Designing a nanobody against a DUF6673 family protein

The surface covered by the binder was largely helical, with nonpolar side chains lying among glutamines and acidic residues. It belonged to a DUF6673 family protein from Abiotrophia defectiva, and the binder was a nanobody of 113 residues. All structures and outcomes here were computed, and none was tested by experiment.

Target sequence: MKAIKIKSTTMPINFEDDNGNIVLSFEFSKDDKSIKKLTEVQETMIKEVEAVLKTDKEPETLETAKKALEKAFDSLLGKGAFTKIYALNKSIFICMQYLVAVVDSIIEEITNERETQLMGKYTNLA

Starting binder: DVQLVESGGGLVQPGGSLRLSCAASESIIRLYLLAWYRQGPGEQRELVAVINLLGDTVYADSVKGRFTISRDNAKNMVYLLMSNLRPEDTAVYYCNRYFSTPWGQGTQVTVSS

Backbone model:
């Protein structure tokens, strides 16, 4: 009797200090629901960039950006994630940079897995 | 590792137009937030425009209504169309993934006074 092993769909998201020590770690699930959240976060990232680029209404703009970042990080990495990430630097601008880095890492992981599978297929056939 | 190379800069009169190009080495670039930055003489590098994978765009207030960022995914290209140029637009322009390093050499835009 053969059993079908359940595949892991999680990837770690790590924040490191200058020495390479992990100071925060989260997990991102690569299931269909989580990939949909990634798309929604990218739409939100444009609004966050727009808020940073405005030259007036800075207190309202920063609060709006902070709420958008909280929603984005917590949607991707779980409830409370933004609070922990914000505490690293207490800077909305740096947290936007962190959000971009997290999204880019997820995209690279997902894309590399698909390309590796395709290249393996062609290599085995050749 | 995606490489981005800027081109299309030059000397232009006030009120003129210029289109900058950014060539990507790989098609994966279509999945990223892409941006144009600029750095004027003695100034800090500043964000000018951003475009996401869906084609949504955001502009700095100083260029809004005059500059247009666009992308051609089939050619792995990003463009910055600059219209109604002013002397204060004089800068080296850089294309990159939003908040990414390293930076390319950029392309010089000079608007004559």
């Amino acid at each position: 009797m053969k059993a079908i092993k359940i595949k892991s769909t999680t990837m770690p998201i790590n924040f490191e200090d200058d020495n390479g020590n992990i100071v925060l770690s989260f997990e991102f699930s690569k299931d269909d629901k989580s990939i949909k959240k990634l798309t929604e976060v990218q739409e939100t990232m444009i609004k966050e960039v727009e808020a940073v680029l405005k030259t007036d209404k800075e207190p309202e703009t920063l609060e709006t950006a902070k709420k958008a970042l909280e929603k984005a990080f917590d949607s991707l990495l779980g409830k409370g994630a933004f609070t922990k990430i914000y505490a690293l630097n207490k800077s909305i601008f740096i947290c936007m940079q962190y959000l971009v880095a997290v999204v880019d890492s997820i995209i690279e992981e997902i894309t590399n897995e698909r390309e590796t599978q395709l290249m393996g297929k062609y290599t085995n056939l050749a | 590792d995606v490489q981005l190379v800027e081109s299309g800069g030059g000397l232009v009169q006030p009120g003129g137009s210029l289109r900058l190009s950014c060539a990507a080495s790989e098609s994966i670039i279509r999945l990223y937030l892409l941006a144009w930055y600029r750095q004027g003489p003695g100034e800090q590098r500043e964000l000018v425009a951003v475009i996401n994978l869906l084609g949504d765009t955001v502009y700095a207030d100083s260029v809004k209504g005059r500059f247009t960022i666009s992308r051609d995914n089939a050619k792995n290209m990003v463009y910055l169309l600059m219209s109604n140029l002013r002397p204060e637009d004089t800068a080296v322009y850089y294309c990159n993934r939003y908040f990414s390093t390293p930076w390319g050499q950029g392309t010089q835009v000079t608007v004559s006074s």

Numbering runs sequentially along each chain and follows no antibody scheme. Each candidate was made from the best design so far, called the parent, and compared with it. Replacements were always in the binder, whose three binding loops are CDR1, CDR2 and CDR3.

1. The first candidate had threonine in place of Val50 and asparagine in place of Tyr59, both in CDR2. Val50 had rested on target Val49, while Tyr59 had only grazed target Leu53. Should the binder carry both, the prediction ran, its affinity would fall. No reliable pose emerged. Added polarity beside nonpolar side chains may have been costly, though neither replacement could be blamed alone.

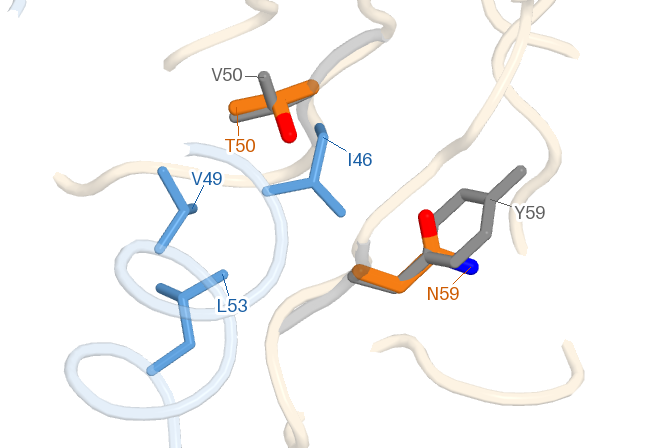
Thr50 and Asn59 are overlaid on the parent's pose near target Ile46, Val49 and Leu53, with old side chains gray, new ones orange and target residues blue. Only one of the repeated predictions is pictured each time, with dashes for its possible hydrogen bonds; the text goes by what most predictions agree on, which may be fewer bonds.

2. Next came aspartate in place of Leu33 in CDR1 and phenylalanine in place of Tyr98 in CDR3. The leucine had lain against target Met45 and Ile46, the tyrosine against target Val49 and Val100. The pair was a predicted loss for binding, and the binder's position became uncertain. Burying a charge on a nonpolar patch was a plausible cause, but the missing tyrosine hydroxyl may also have mattered.

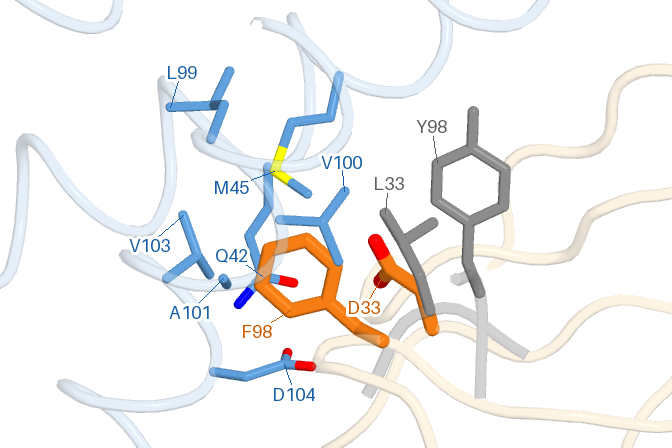
Asp33 and Phe98 are overlaid on the parent's pose near target Gln42, Met45 and Val100.

3. This candidate put glycine in place of Leu54, a CDR2 neighbour of target Glu43, and lysine in place of Phe99, which had touched target Gln97 from CDR3. Afterwards the binder was expected to hold on more loosely than the parent. It could not be placed with confidence, perhaps because one packing side chain was gone and another had become charged.

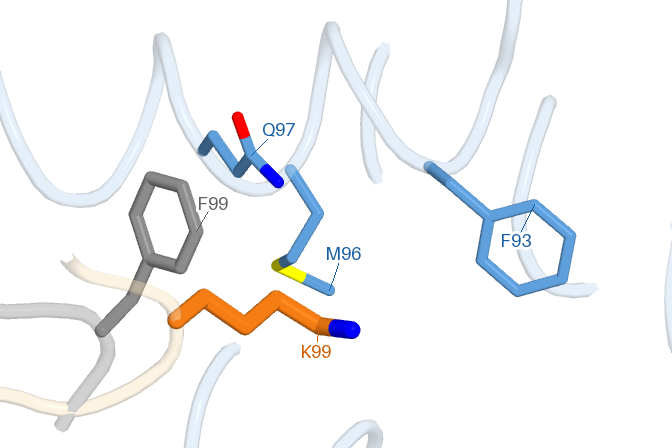
Lysine in place of Phe99 is shown with target Phe93, Met96 and Gln97.

4. Tyrosine in place of Phe99 was tried alone, adding a hydroxyl to the ring that had met target Gln97. The verdict was weaker predicted binding. Without a dependable pose, contacts could not explain it, though the hydroxyl may have lacked room or a hydrogen-bond partner.

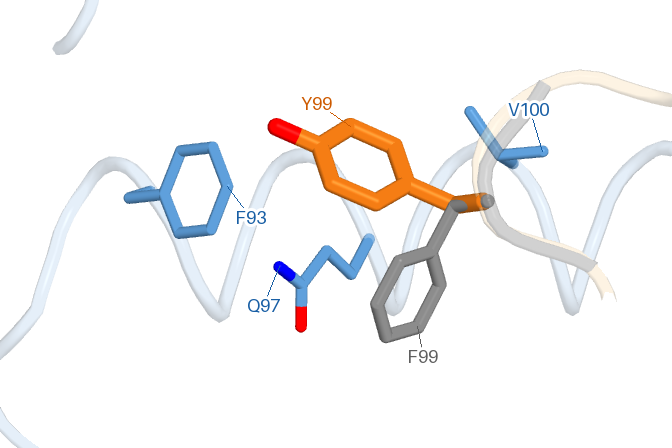
Tyrosine in place of Phe99 is overlaid on the parent's pose beside target Phe93, Gln97 and Val100.

5. Isoleucine in place of Leu33 was paired with asparagine in place of Asp56 in CDR2. Both old residues had touched target Ile46, and Leu33 had also reached target Met45. With these replacements, affinity was predicted to drop. The binding arrangement was unresolved, so why such conservative changes hurt remained unclear.

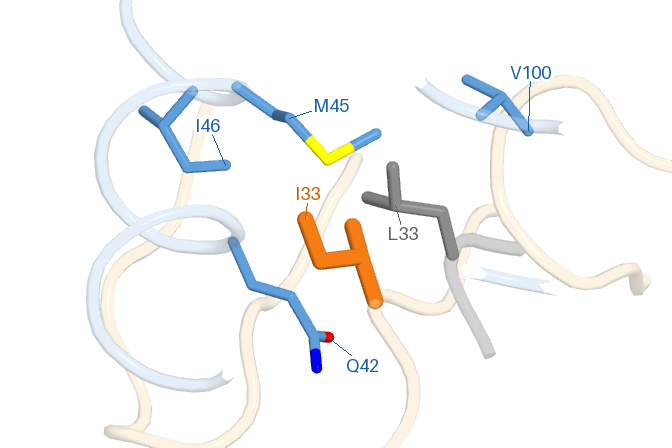
Isoleucine in place of Leu33 is shown with target Gln42, Met45, Ile46 and Val100.

6. Isoleucine in place of Leu54 altered the branching of a side chain lying against target Glu43. This was a computed gain for binding. Ile54 kept that contact while the binder shifted: its Asn52 hydrogen-bonded to the backbone of Glu43, its Leu53 joined the packing there, and its Leu31 reached target Met119, although its Val58 left target Val49. Branching nearer the backbone may have seated CDR2 better. This candidate became the parent.

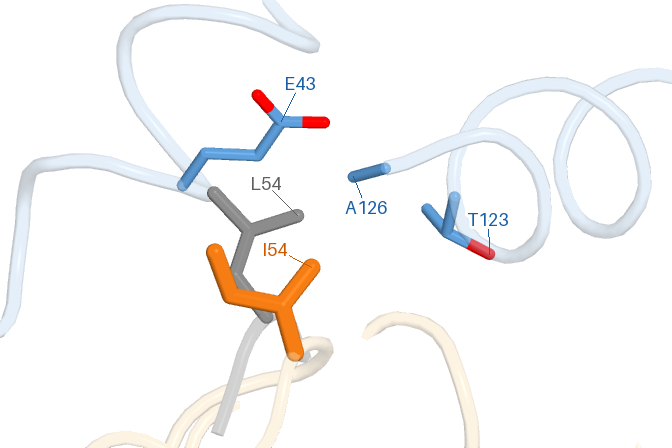
Isoleucine in place of Leu54 is shown with target Glu43, Thr123 and Ala126.

7. The next candidate had aspartate in place of Asn52 and leucine in place of Phe99. Asn52 had bonded to the backbone of target Glu43 and touched target Ile46, while Phe99 now lay against target Phe93, Met96, Gln97 and Val100. The modelled grip was looser than the parent's. Asp52 lost the hydrogen bond and only brushed Ile46, and Leu99 kept just Gln97 and Val100. Aspartate lacks asparagine's hydrogen-bond donor and brings negative charge toward a glutamate, which may have outweighed new packing elsewhere.

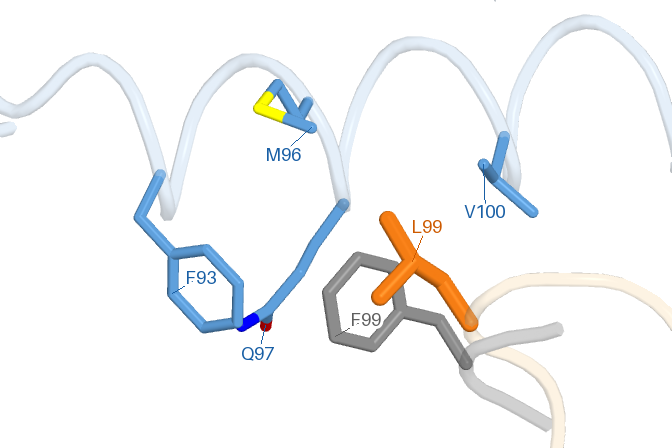
Leucine in place of Phe99 is shown with target Phe93, Met96, Gln97 and Val100.

8. Alanine in place of Tyr98 came with glutamate in place of Phe99. Together these CDR3 rings had covered target Val49, Phe93, Met96, Gln97 and Val100. The upshot was far weaker predicted binding, with no trustworthy pose. Removing both rings and adding a charge probably left this mostly nonpolar patch without a suitable partner.

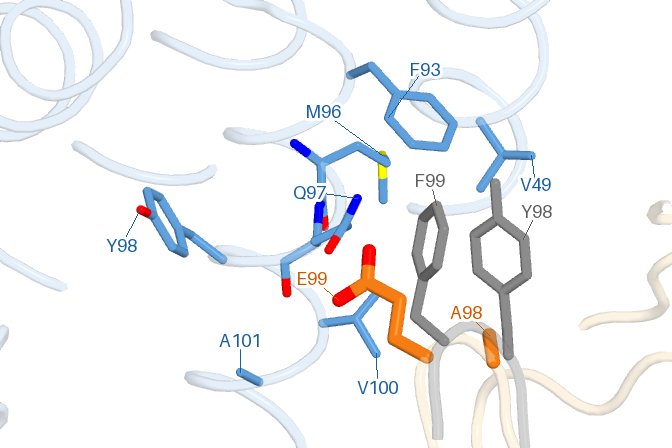
Ala98 and Glu99 are overlaid on the parent's pose near target Val49, Phe93, Met96, Gln97 and Val100.

9. Leucine in place of Thr57, which had skimmed target Ile46, was combined with histidine in place of Phe99, the ring beside target Phe93 and Met96. Should the binder carry these, its affinity was expected to fall sharply. No pose was convincing. Histidine's polar ring may have suited the patch poorly, but the leucine's share was unknown.

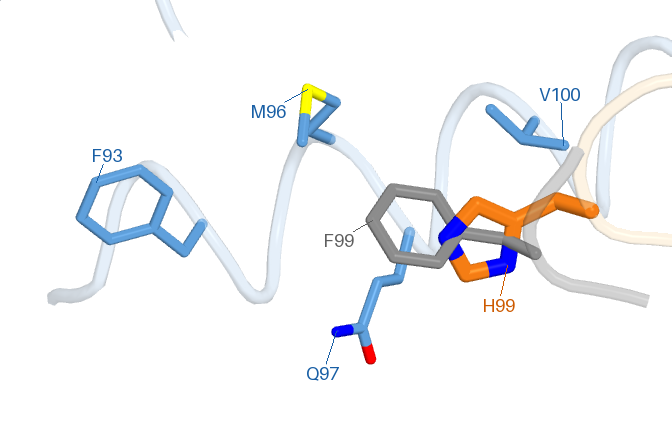
Histidine in place of Phe99 is shown with target Phe93, Met96, Gln97 and Val100.

10. CDR1 received leucine in place of Arg30 and phenylalanine in place of Leu33. Arg30 had made no lasting contact, and Leu33 had rested on target Met45. The pair amounted to a large predicted loss for binding. The complex was too uncertain to interpret, though a rigid ring at position 33 may have crowded the helix.

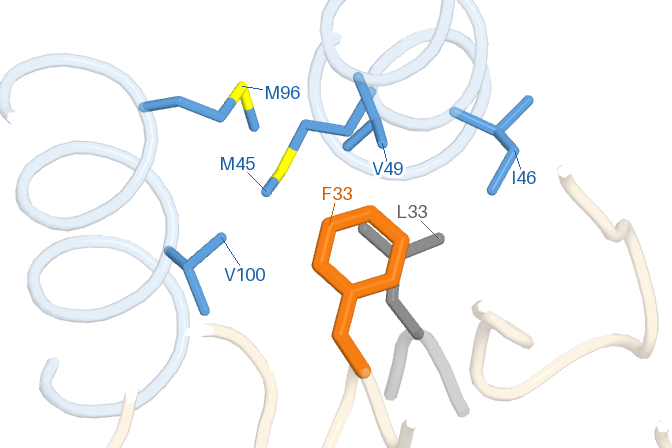
Phenylalanine in place of Leu33 is shown with target Met45, Ile46, Val49 and Val100.

11. Glycine in place of Leu31 accompanied histidine in place of Phe99. Leu31 had touched target Ile107 and Met119, with its backbone hydrogen-bonded to target Gln42; Phe99 had covered the patch around target Met96. Afterwards the binder was predicted to hold on less tightly. In a shifted pose, Gly31 merely grazed target Asp104, and His99 kept only target Phe93 and Gln97. Thinner nonpolar packing in both loops was the likely reason.

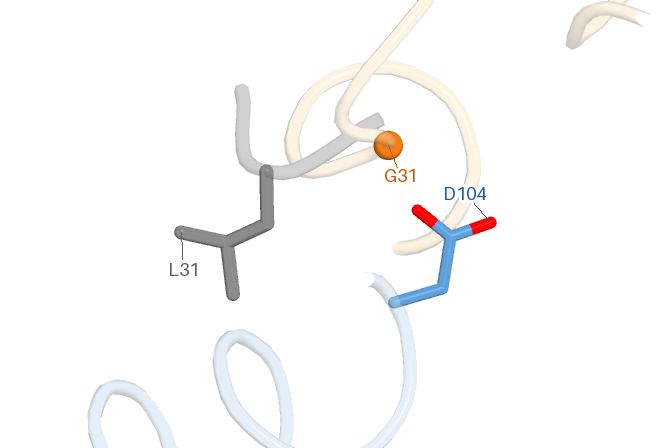
Glycine in place of Leu31 is shown near target Asp104, with the parent overlaid on the new pose.

12. Phenylalanine in place of Leu33, the neighbour of target Met45, returned alongside asparagine in place of Asp56, which had lightly touched target Glu43 and Ile46. This candidate was computed to bind much worse, and its placement was unreliable. Both large losses involving Phe33 fitted the idea of crowding, although it was never tried alone.

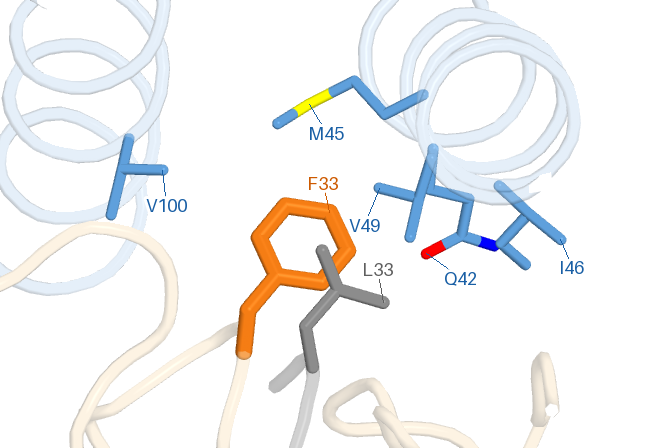
Phenylalanine in place of Leu33 is shown with target Gln42, Met45, Ile46 and Val49.

13. Proline in place of Tyr32 removed a CDR1 ring that had leaned on target Asp104 and Ile107. With this replacement, affinity was predicted to decline. Pro32 met target Met45, Val103 and Asp104, but the binder moved: its Leu31 lost Ile107 and the bond to target Gln42, and its Ile28 left target Thr111. Proline's constrained backbone may have reshaped the loop at a cost that new contacts did not repay.

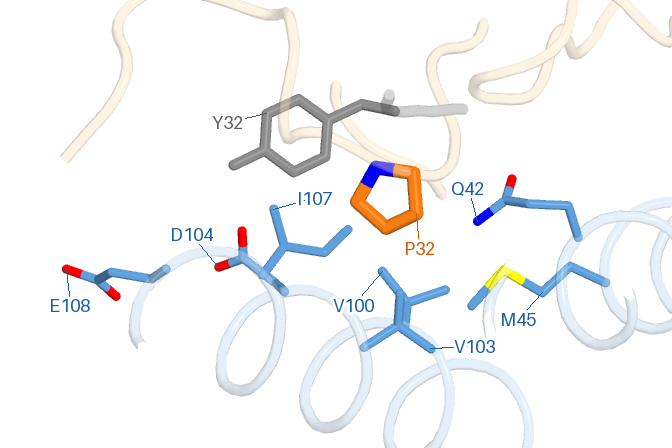
Proline in place of Tyr32 is shown with target Met45, Val103, Asp104 and Ile107.

14. Methionine in place of Leu33 was joined by leucine in place of Phe99. Leu33 had touched target Met45, and Phe99 target Phe93, Met96, Gln97 and Val100. Together they were a large predicted gain for binding. Met33 spanned target Gln42, Met45 and Ile46, while Leu99 kept the ring's partners. As the pose shifted, binder Leu31 traded target Met119 for Ile35, and binder Asn52 moved its backbone partner from target Glu43 to Gln42. Flexible, unbranched methionine may have followed the helix surface more closely. Both replacements passed into the new parent.

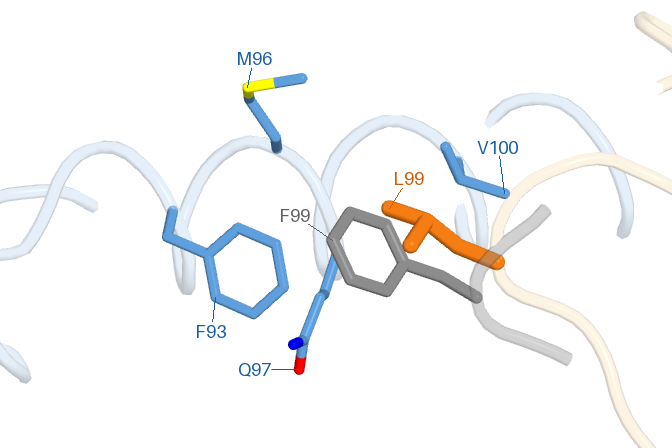
Leucine in place of Phe99 is shown against target Phe93, Met96, Gln97 and Val100.

15. Leucine in place of Met33 reversed just one of those replacements, at the residue spanning target Gln42, Met45 and Ile46. The binder was then expected to hold on more loosely than the parent. Leu33 fell short of Ile46, and binder Leu31 lost target Ile35. This isolated a contribution from methionine, probably through its longer reach.

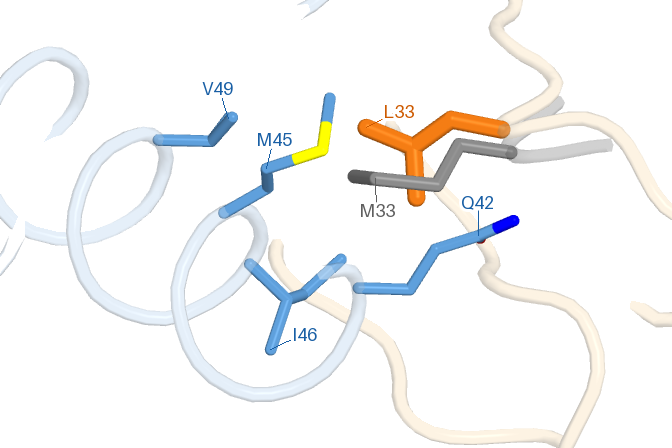
Leucine in place of Met33 is shown with target Gln42, Met45, Ile46 and Val49.

16. Glycine in place of Ile28 came with serine in place of Asp56. Ile28 had touched target Ile107 and Thr111, while Asp56 had rested on target Ile46, close to the like charge of target Glu43. The result was stronger predicted binding. Ser56 kept Ile46 and hydrogen-bonded to Glu43, as binder Asn52 now did too. Gly28 made no lasting contact, and binder Arg97 lost its salt bridge to target Glu108. Exchanging repulsion for hydrogen bonds was a plausible explanation, though the replacements were not separated. Both were carried forward.

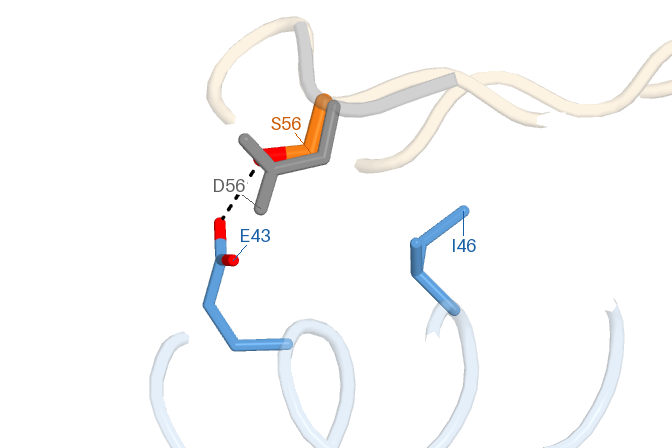
Serine in place of Asp56 is shown with target Glu43 and Ile46.

17. Phenylalanine in place of Leu99 restored the ring where leucine now touched target Gln97 and Val100. Should the binder carry it, affinity was predicted to hold about steady. Phe99 added contact with target Met96 to no clear benefit, suggesting that either nonpolar side chain sufficed and that methionine had driven the gain in candidate 14. The parent kept Leu99.

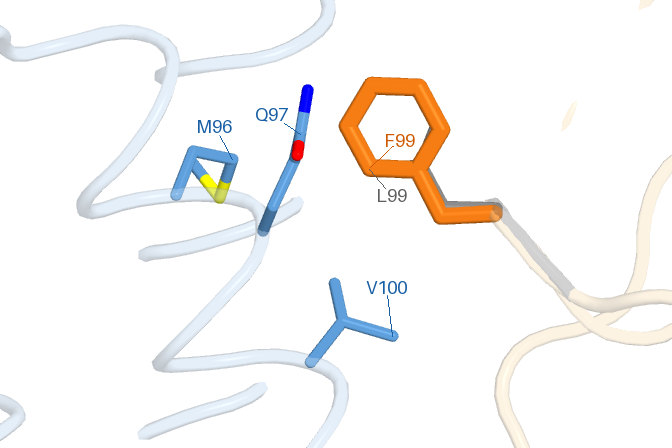
Phenylalanine in place of Leu99 is shown with target Met96, Gln97 and Val100.

18. This candidate had isoleucine in place of Leu53 and phenylalanine in place of Arg97. The leucine had lain on target Leu38, Thr39 and Gln42, and the arginine had formed a salt bridge with target Asp104. The pair was a computed loss for binding. Ile53 kept Thr39 and Gln42, including a backbone hydrogen bond to the latter, but missed Leu38, and Phe97 found no steady partner. Lost packing, lost charge pairing or both could have been responsible.

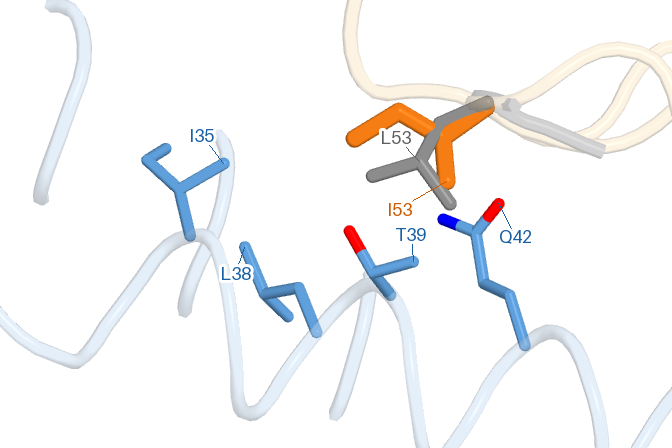
Isoleucine in place of Leu53 is shown with target Ile35, Leu38, Thr39 and Gln42.

The best design overall was candidate 16, carrying Gly28, Met33, Ile54, Ser56 and Leu99. Its interface was modelled with confidence, and it was predicted to bind far better than the starting nanobody.

Final binder: DVQLVESGGGLVQPGGSLRLSCAASESGIRLYMLAWYRQGPGEQRELVAVINLIGSTVYADSVKGRFTISRDNAKNMVYLLMSNLRPEDTAVYYCNRYLSTPWGQGTQVTVSS

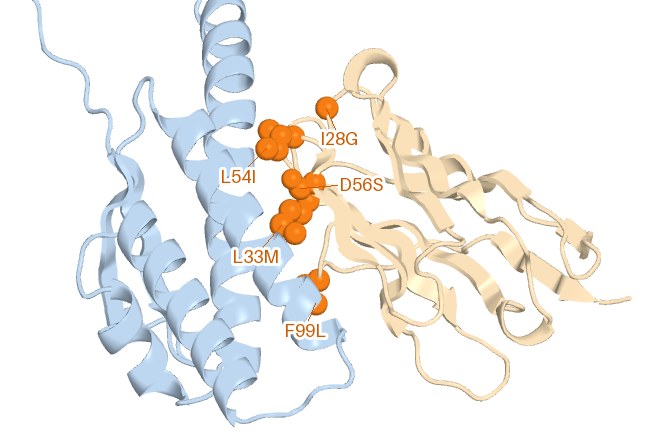
The whole final complex is shown with the target pale blue, the binder pale orange and the side chains that differ from the start as orange spheres.

Along the target helix from Ile35 to Leu53, the predictions favored closely fitted nonpolar side chains: methionine at binder position 33 across target Gln42, Met45 and Ile46, and isoleucine at 54 against target Thr39 and Glu43. Binder Leu31, Leu53 and Val58 extended that packing. Beside target Glu43, the favored design offered neutral hydrogen-bond donors, Asn52 and Ser56.

On the other helix, target Gln97 and Val100 accepted leucine or phenylalanine at binder position 99, with binder Tyr98 bridging target Val49 and Val100. Binder Tyr32 covered target Asp104 and Ile107, and binder Arg97 supplied a positive charge for Asp104.

The predictions argued against proline at binder position 32 and tyrosine at 99. With less certainty, because these came only in pairs, they also disfavored charged residues or histidine at 99, aspartate, isoleucine or phenylalanine at 33, aspartate at 52, and removal of the large side chains at 31, 97 and 98.